# A helical minibinder against the Holliday junction resolvase Hjc

The starting design is an 86-residue minibinder that rests its first and third helices against Hjc, a Holliday junction resolvase from Bacillota. All structures and binding effects described here are computed rather than measured.

Target sequence: MAEKDIVTAILRYLGTIPGCFCFKEHGGMYGTAGIPDIIACIGGRFVAFEVKTPSGKLTKLQEKTLQKIIEAGGNACKVTCLAEAKTIVNGIIRLENEEDLAL

Starting binder sequence: SPFDDLMKILDKYLGLAKKAKSQKEANEILEKGLEALSKLLKKVEEQIEELKEEGDSSDNVTAVALLFVAKNAIERAQRFARKMMQ

The two are predicted to dock like this:
Amino acid sequence: MAEKDIVTAILRYLGTIPGCFCFKEHGGMYGTAGIPDIIACIGGRFVAFEVKTPSGKLTKLQEKTLQKIIEAGGNACKVTCLAEAKTIVNGIIRLENEEDLAL
Amino acid sequence: SPFDDLMKILDKYLGLAKKAKSQKEANEILEKGLEALSKLLKKVEEQIEELKEEGDSSDNVTAVALLFVAKNAIERAQRFARKMMQ
């Protein structure tokens, strides 16, 4: 599965989640290098996914950007398929739901 | 994965705490859940340190990033469990 197909699947999944705002970061000539492919706000939390094939490697700039997001308190990681993204997102949603019920 | 382990801990201990007949019983269950979360957090933190000691290869940076996402989620669960023990 090509990276574009994985990105499309993840965006489609995120679009089904109430309280999730997400978009595909479009790089291009004037885009900032190293920004993850998918940016999402889920329950007020910053979540970013750099999408690669299973054998794909991050560039040094992409690695630096992930580290900066983490240092700022966000969530950022590499994902290679929809299932990996779902695991992380479902965990975040589960915690949001549990916290809402406890209030 | 640490996310799967986290979900299992939440399923077990939050499920039991919600069925508790008193706040005292719920607190006893939540204390056990906090102990399980602390053990998972320690394991994740040890994995982060092991990967950092191996160096800054692309694979290690990637693995550390995922472990930090898991660490943040576990710490959220701990804070949430402590609030429930009111």

Binder helix 1 lays F3, M7, L10 and L14 along the target helix that carries T87 to E98, while binder D11 and K18 form salt bridges with target R94 and E98, respectively. Helix 3 runs from polar contacts with target K57 and E63, past target I70, C77 and I88, to the target's acidic E96, E98 and E99. Each mutant is made from, and compared with, the best binder so far, called the working design.

## The contact faces of helices 1 and 3

Predicted engagement of the target wanes with V69I. Binder V69 lies against target N75, whereas the mutant cannot be placed reliably. The extra methylene may crowd the site, but no dependable contacts show this.

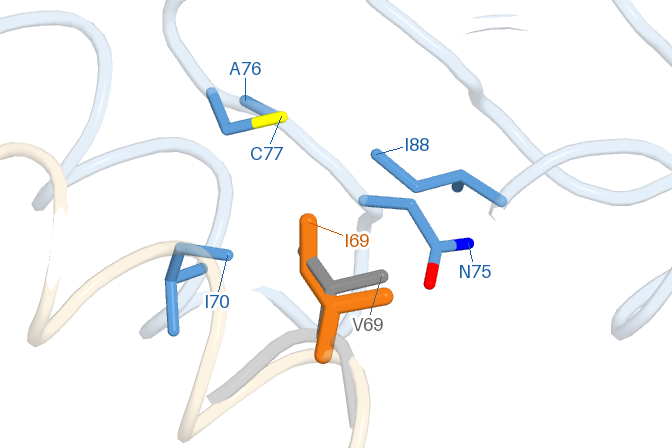
V69I near target I70, N75 and I88, with the old side chain gray, the new one orange and target residues blue. Throughout, dashed lines are the polar contacts of just the one model drawn; only those that persist from model to model count as bonds in the text.

S58L is expected to make a far poorer binder than the working design. The serine hydrogen-bonds to target E63, which a leucine side chain cannot do. With the mutant's position uncertain, the missing hydroxyl and added bulk are only plausible causes.

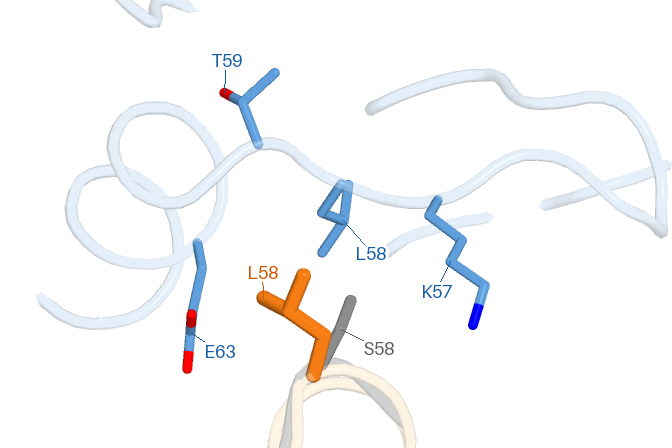
S58L beside target K57, L58 and E63.

D11R seems to hurt modelled binding. Binder D11 pairs with target R94, so reversing its charge would be expected to turn attraction into repulsion, although the mutant yields no trustworthy complex.

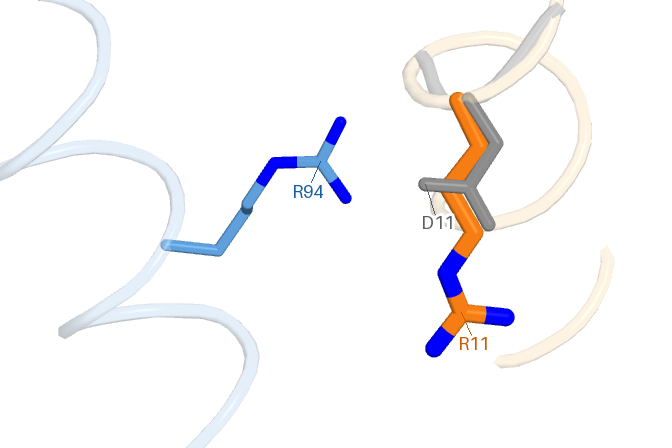
D11R, laid onto the earlier design's pose, with target R94.

The computed effect of A65F on binding is negative. The alanine touches target C77, and the mutant has no well-defined binding geometry. A rigid aromatic ring may fit this space poorly.

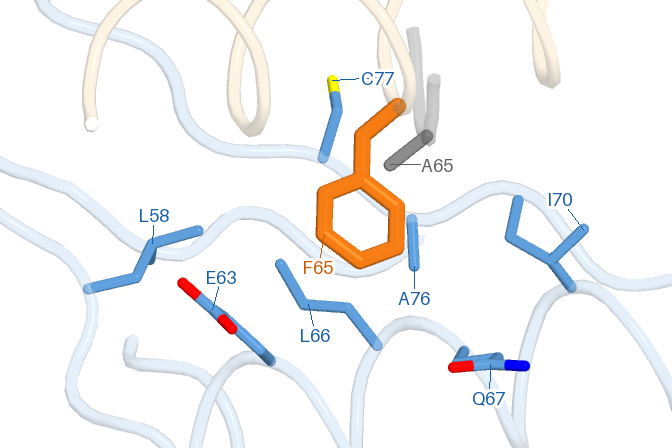
A65F among target L66, I70 and C77.

With F80Q, predicted engagement weakens. The phenylalanine ring covers target E98, E99 and A102, and a polar amide probably replaces that broad surface poorly. How the mutant would sit is unresolved.

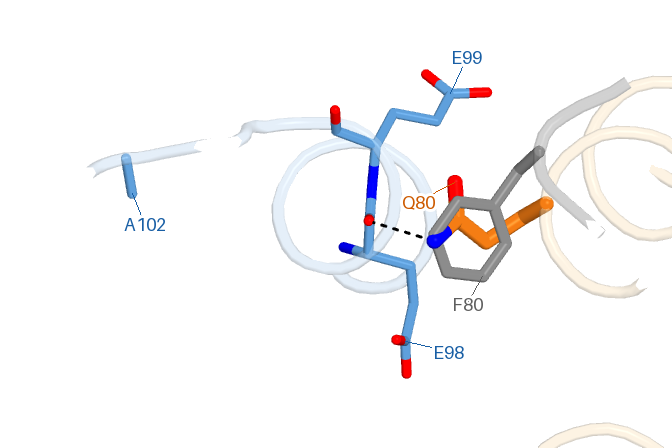
F80Q with target E98, E99 and A102.

D11P is predicted to give a much poorer binder, and its placement is unreliable. Like arginine, proline cannot keep the salt bridge to target R94. It also lacks a backbone NH and may distort helix 1, which could explain the heavier penalty.

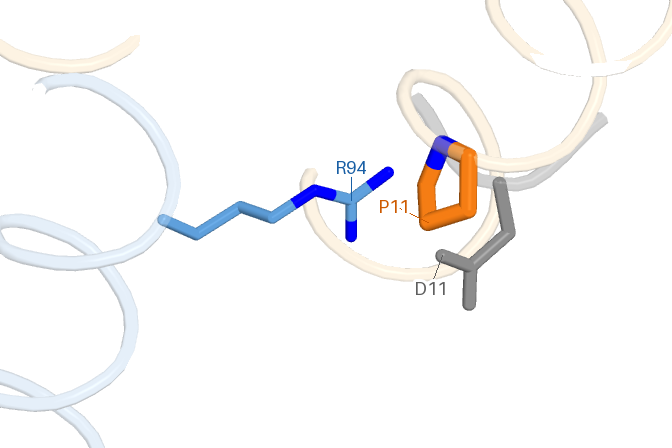
D11P, superimposed on the earlier design's pose, near target R94.

## Along helix 3

A65Q appears to help predicted binding greatly. Where alanine met target C77, glutamine extends along target L66 and I70 and hydrogen-bonds to the backbone of target E63. A flexible stem with a polar tip seems to suit this mixed surface as phenylalanine did not. Elsewhere, binder L10 and F80 reach target L95, while binder M7 leaves target G91 and binder V61 leaves target Q67. A65Q joins the working design.

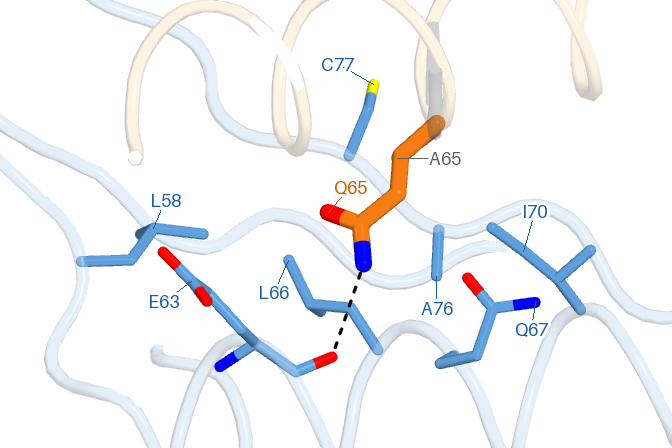
A65Q among target E63, L66, I70 and C77.

T62S has a positive effect on computed binding. Threonine rests against target L58 and K78, which serine only grazes, and binder S58 gains a hydrogen bond to the backbone of target L58. Removing a methyl group may let this end of the helix settle against the target loop. The mutation is carried forward.

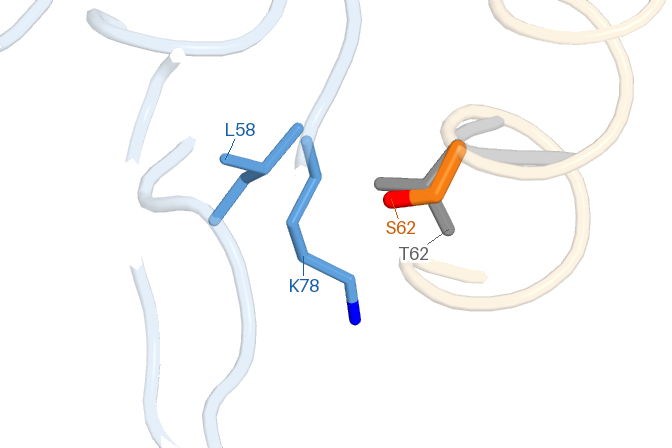
T62S with target L58 and K78.

Modelled engagement intensifies with A73F. Alanine scarcely reaches target G91, but phenylalanine packs against target I88, G91, I92 and L95. Glycine has no side chain, so the ring probably fills a hollow among hydrophobic neighbours.

Nearby, binder V69 shifts from target N75 to I88, while binder L66 and L10 lose target I88 and L95, respectively. Binder D59 adds packing against target K57, and binder R76 recovers a salt bridge with target E99. The working design now includes A73F.

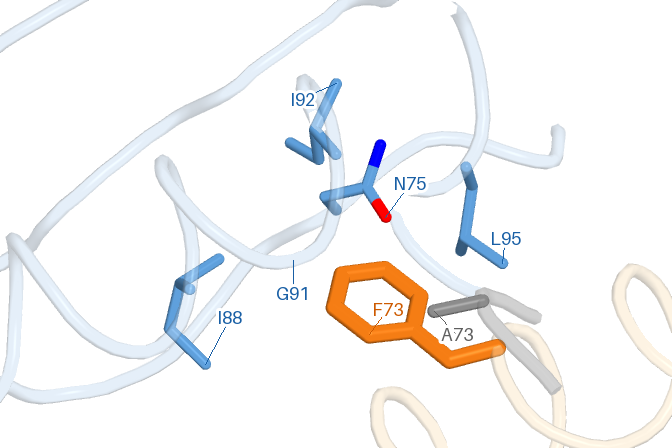
A73F with target I88, G91, I92 and L95.

## Around the target's C-terminal helix

F80M is predicted to bind about as well as the working design. Methionine gives up target L95 but still lies on target E98 and E99. Given the earlier glutamine result, nonpolar bulk may matter more here than aromaticity. The binder keeps F80.

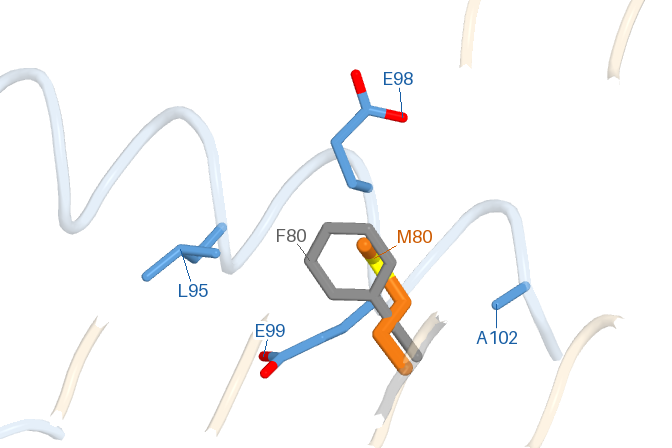
F80M beside target L95, E98 and E99.

R76Y seems to harm computed binding. Tyrosine retains packing on target R45 and L95, removes a positive charge near that R45, and hydrogen-bonds to target N75. Binder N72 also gains hydrogen bonds to target N75 and the target G74 backbone. However, the salt bridges to target E96 and E99 disappear, and binder F80 loses target L95. The charge pairing apparently outweighs the new bonds.

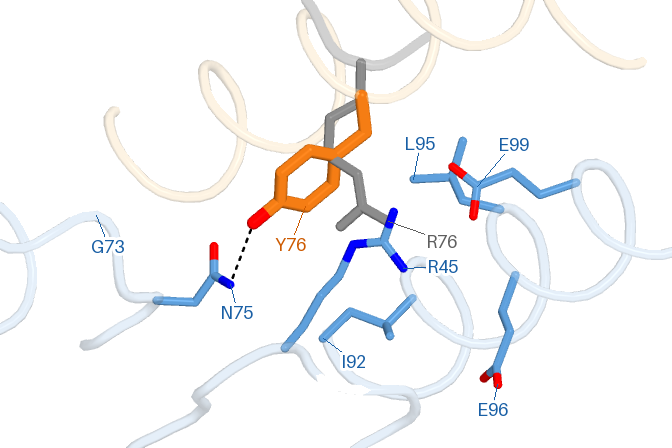
R76Y among target R45, N75, E96 and E99.

The predicted effect of L10Y is strongly negative. Leucine leans on target R94, whereas tyrosine lies on target L95 and E98. Binder L14 loses target E98, binder R76 loses its packing on target R45, and binder F80 trades target L95 for A102. The larger ring may displace neighbours on both helices.

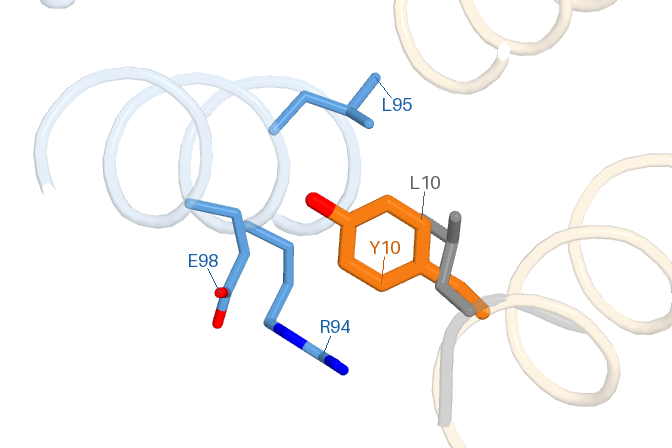
L10Y with target R94, L95 and E98.

## The N-terminal end of helix 3

Computed engagement falls sharply with S62R. Unlike the lightly touching serine, arginine packs against target K78, hydrogen-bonds to its backbone and forms a salt bridge with target E84. Yet it brings like charge close to that lysine, binder S58 loses its hydrogen bonds to target L58 and E63, and binder D59 stops packing against target K57. These costs appear to dominate.

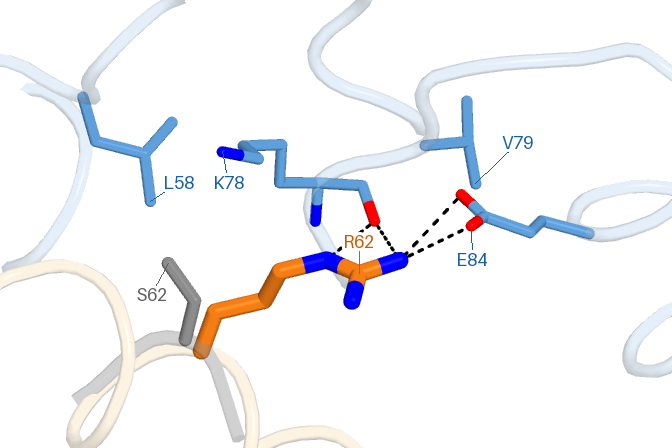
S62R near target L58, K78 and E84.

V61Y is expected to be a far weaker binder. Both side chains contact target E63, but binder D59, V69 and M84 lose their packing on target K57, I88 and A102, respectively. Such widely spread losses suggest that the ring shifts the whole helix.

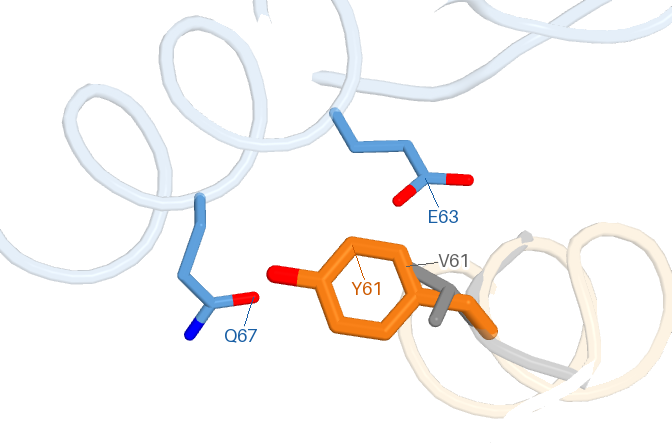
V61Y beside target E63 and Q67.

S62I looks detrimental to modelled binding. Isoleucine presses on target L58 and K78, much as threonine did. Binder S58 loses its hydrogen bond to the target L58 backbone, and both it and binder D59 lose packing on target K57. Every larger residue tried at this position trails serine, suggesting that its value lies in leaving room.

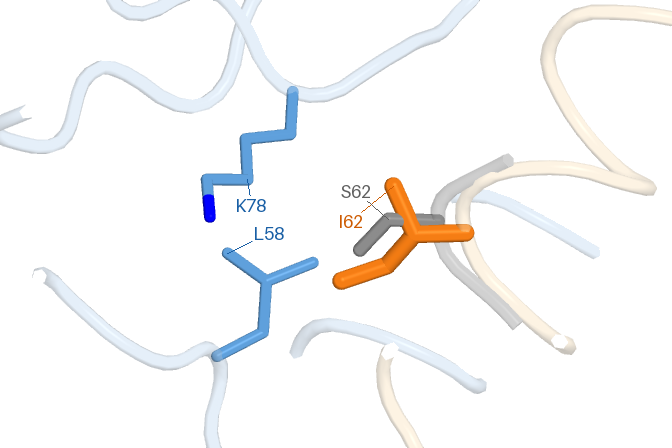
S62I with target L58 and K78.

## The middle of the interface

The computed effect of N72T is neutral. Asparagine only brushes target N75, and threonine makes no lasting contact, so little seems to be at stake. The working design retains N72.

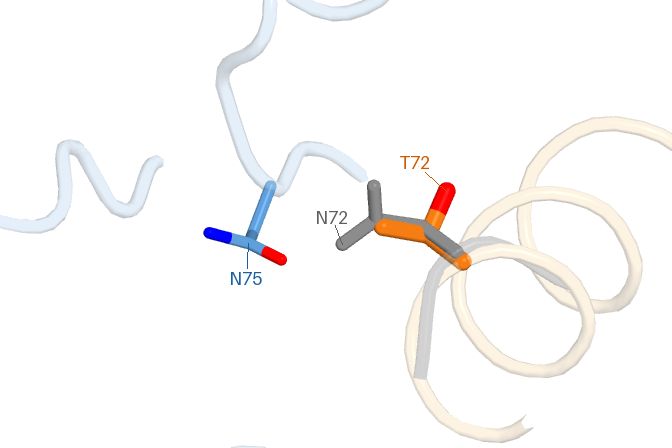
N72T near target N75.

Predicted engagement declines with L10V. Valine contacts target E98 in place of R94, while binder M84 loses target A102 and binder V69 regains target N75. Both valine and tyrosine abandon target R94, so leucine's size and shape probably suit that contact.

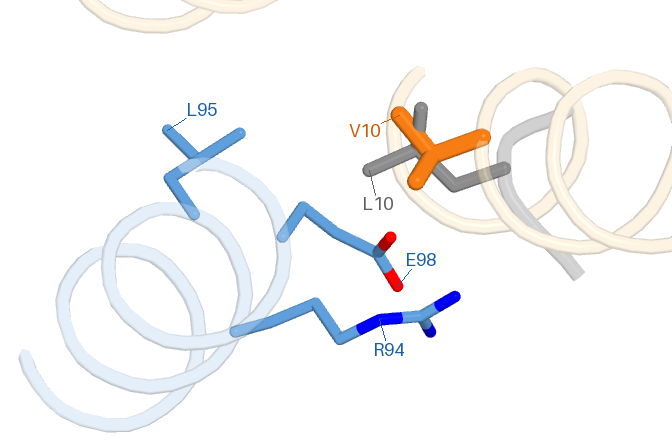
L10V with target R94, L95 and E98.

Q65S is predicted to bind far more poorly than the working design. Glutamine here hydrogen-bonds to target Q67 as well as the target E63 backbone, and packs against target L66 and I70. Serine merely skims target L66, I70 and A76, and binder D59 loses its packing on target K57. Polarity without reach appears insufficient.

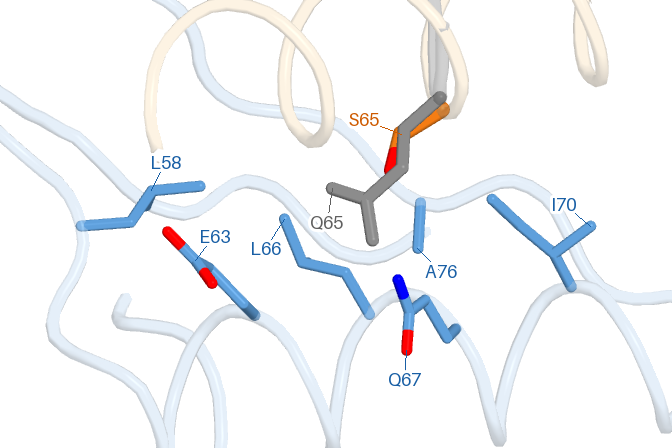
Q65S among target E63, L66, Q67 and I70.

## The interface as a whole

The best design is A65Q/T62S/A73F, with a confidently modelled interface and far better predicted binding than the start.

Final binder sequence: SPFDDLMKILDKYLGLAKKAKSQKEANEILEKGLEALSKLLKKVEEQIEELKEEGDSSDNVSAVQLLFVAKNFIERAQRFARKMMQ

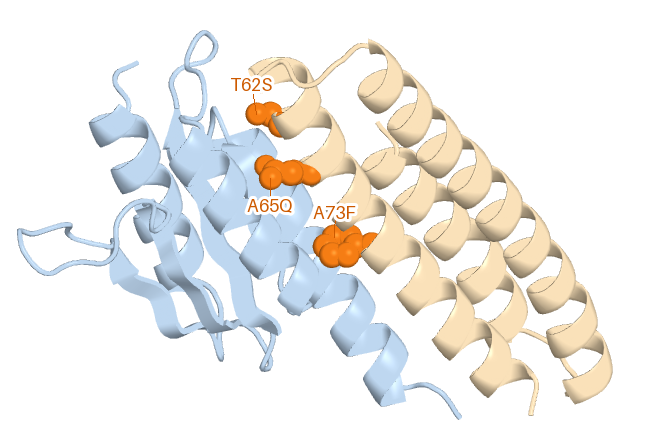
The final complex, with the target pale blue, the binder pale orange and the side chains changed by A65Q/T62S/A73F as orange spheres.

On binder helix 3, the predictions favor a long, flexible polar residue, Q65, that both packs and hydrogen-bonds, and a large hydrophobic one, F73, over target G91. They favor compact side chains at binder 58, 61 and 62, with S58 bonding to target E63 and the L58 backbone. Toward the target's acidic end, they prefer a positive charge at binder 76 and phenylalanine or methionine at 80. On helix 1, they favor leucine at 10 and an acid at 11, both facing target R94.

They disfavor charge reversal or proline at binder 11, a ring or short side chain at 65, and extra bulk at 10, 58, 61, 62 or 69. A larger side chain is not expected to help when its new contacts come at the expense of the salt bridges and hydrogen bonds at the ends of helix 3.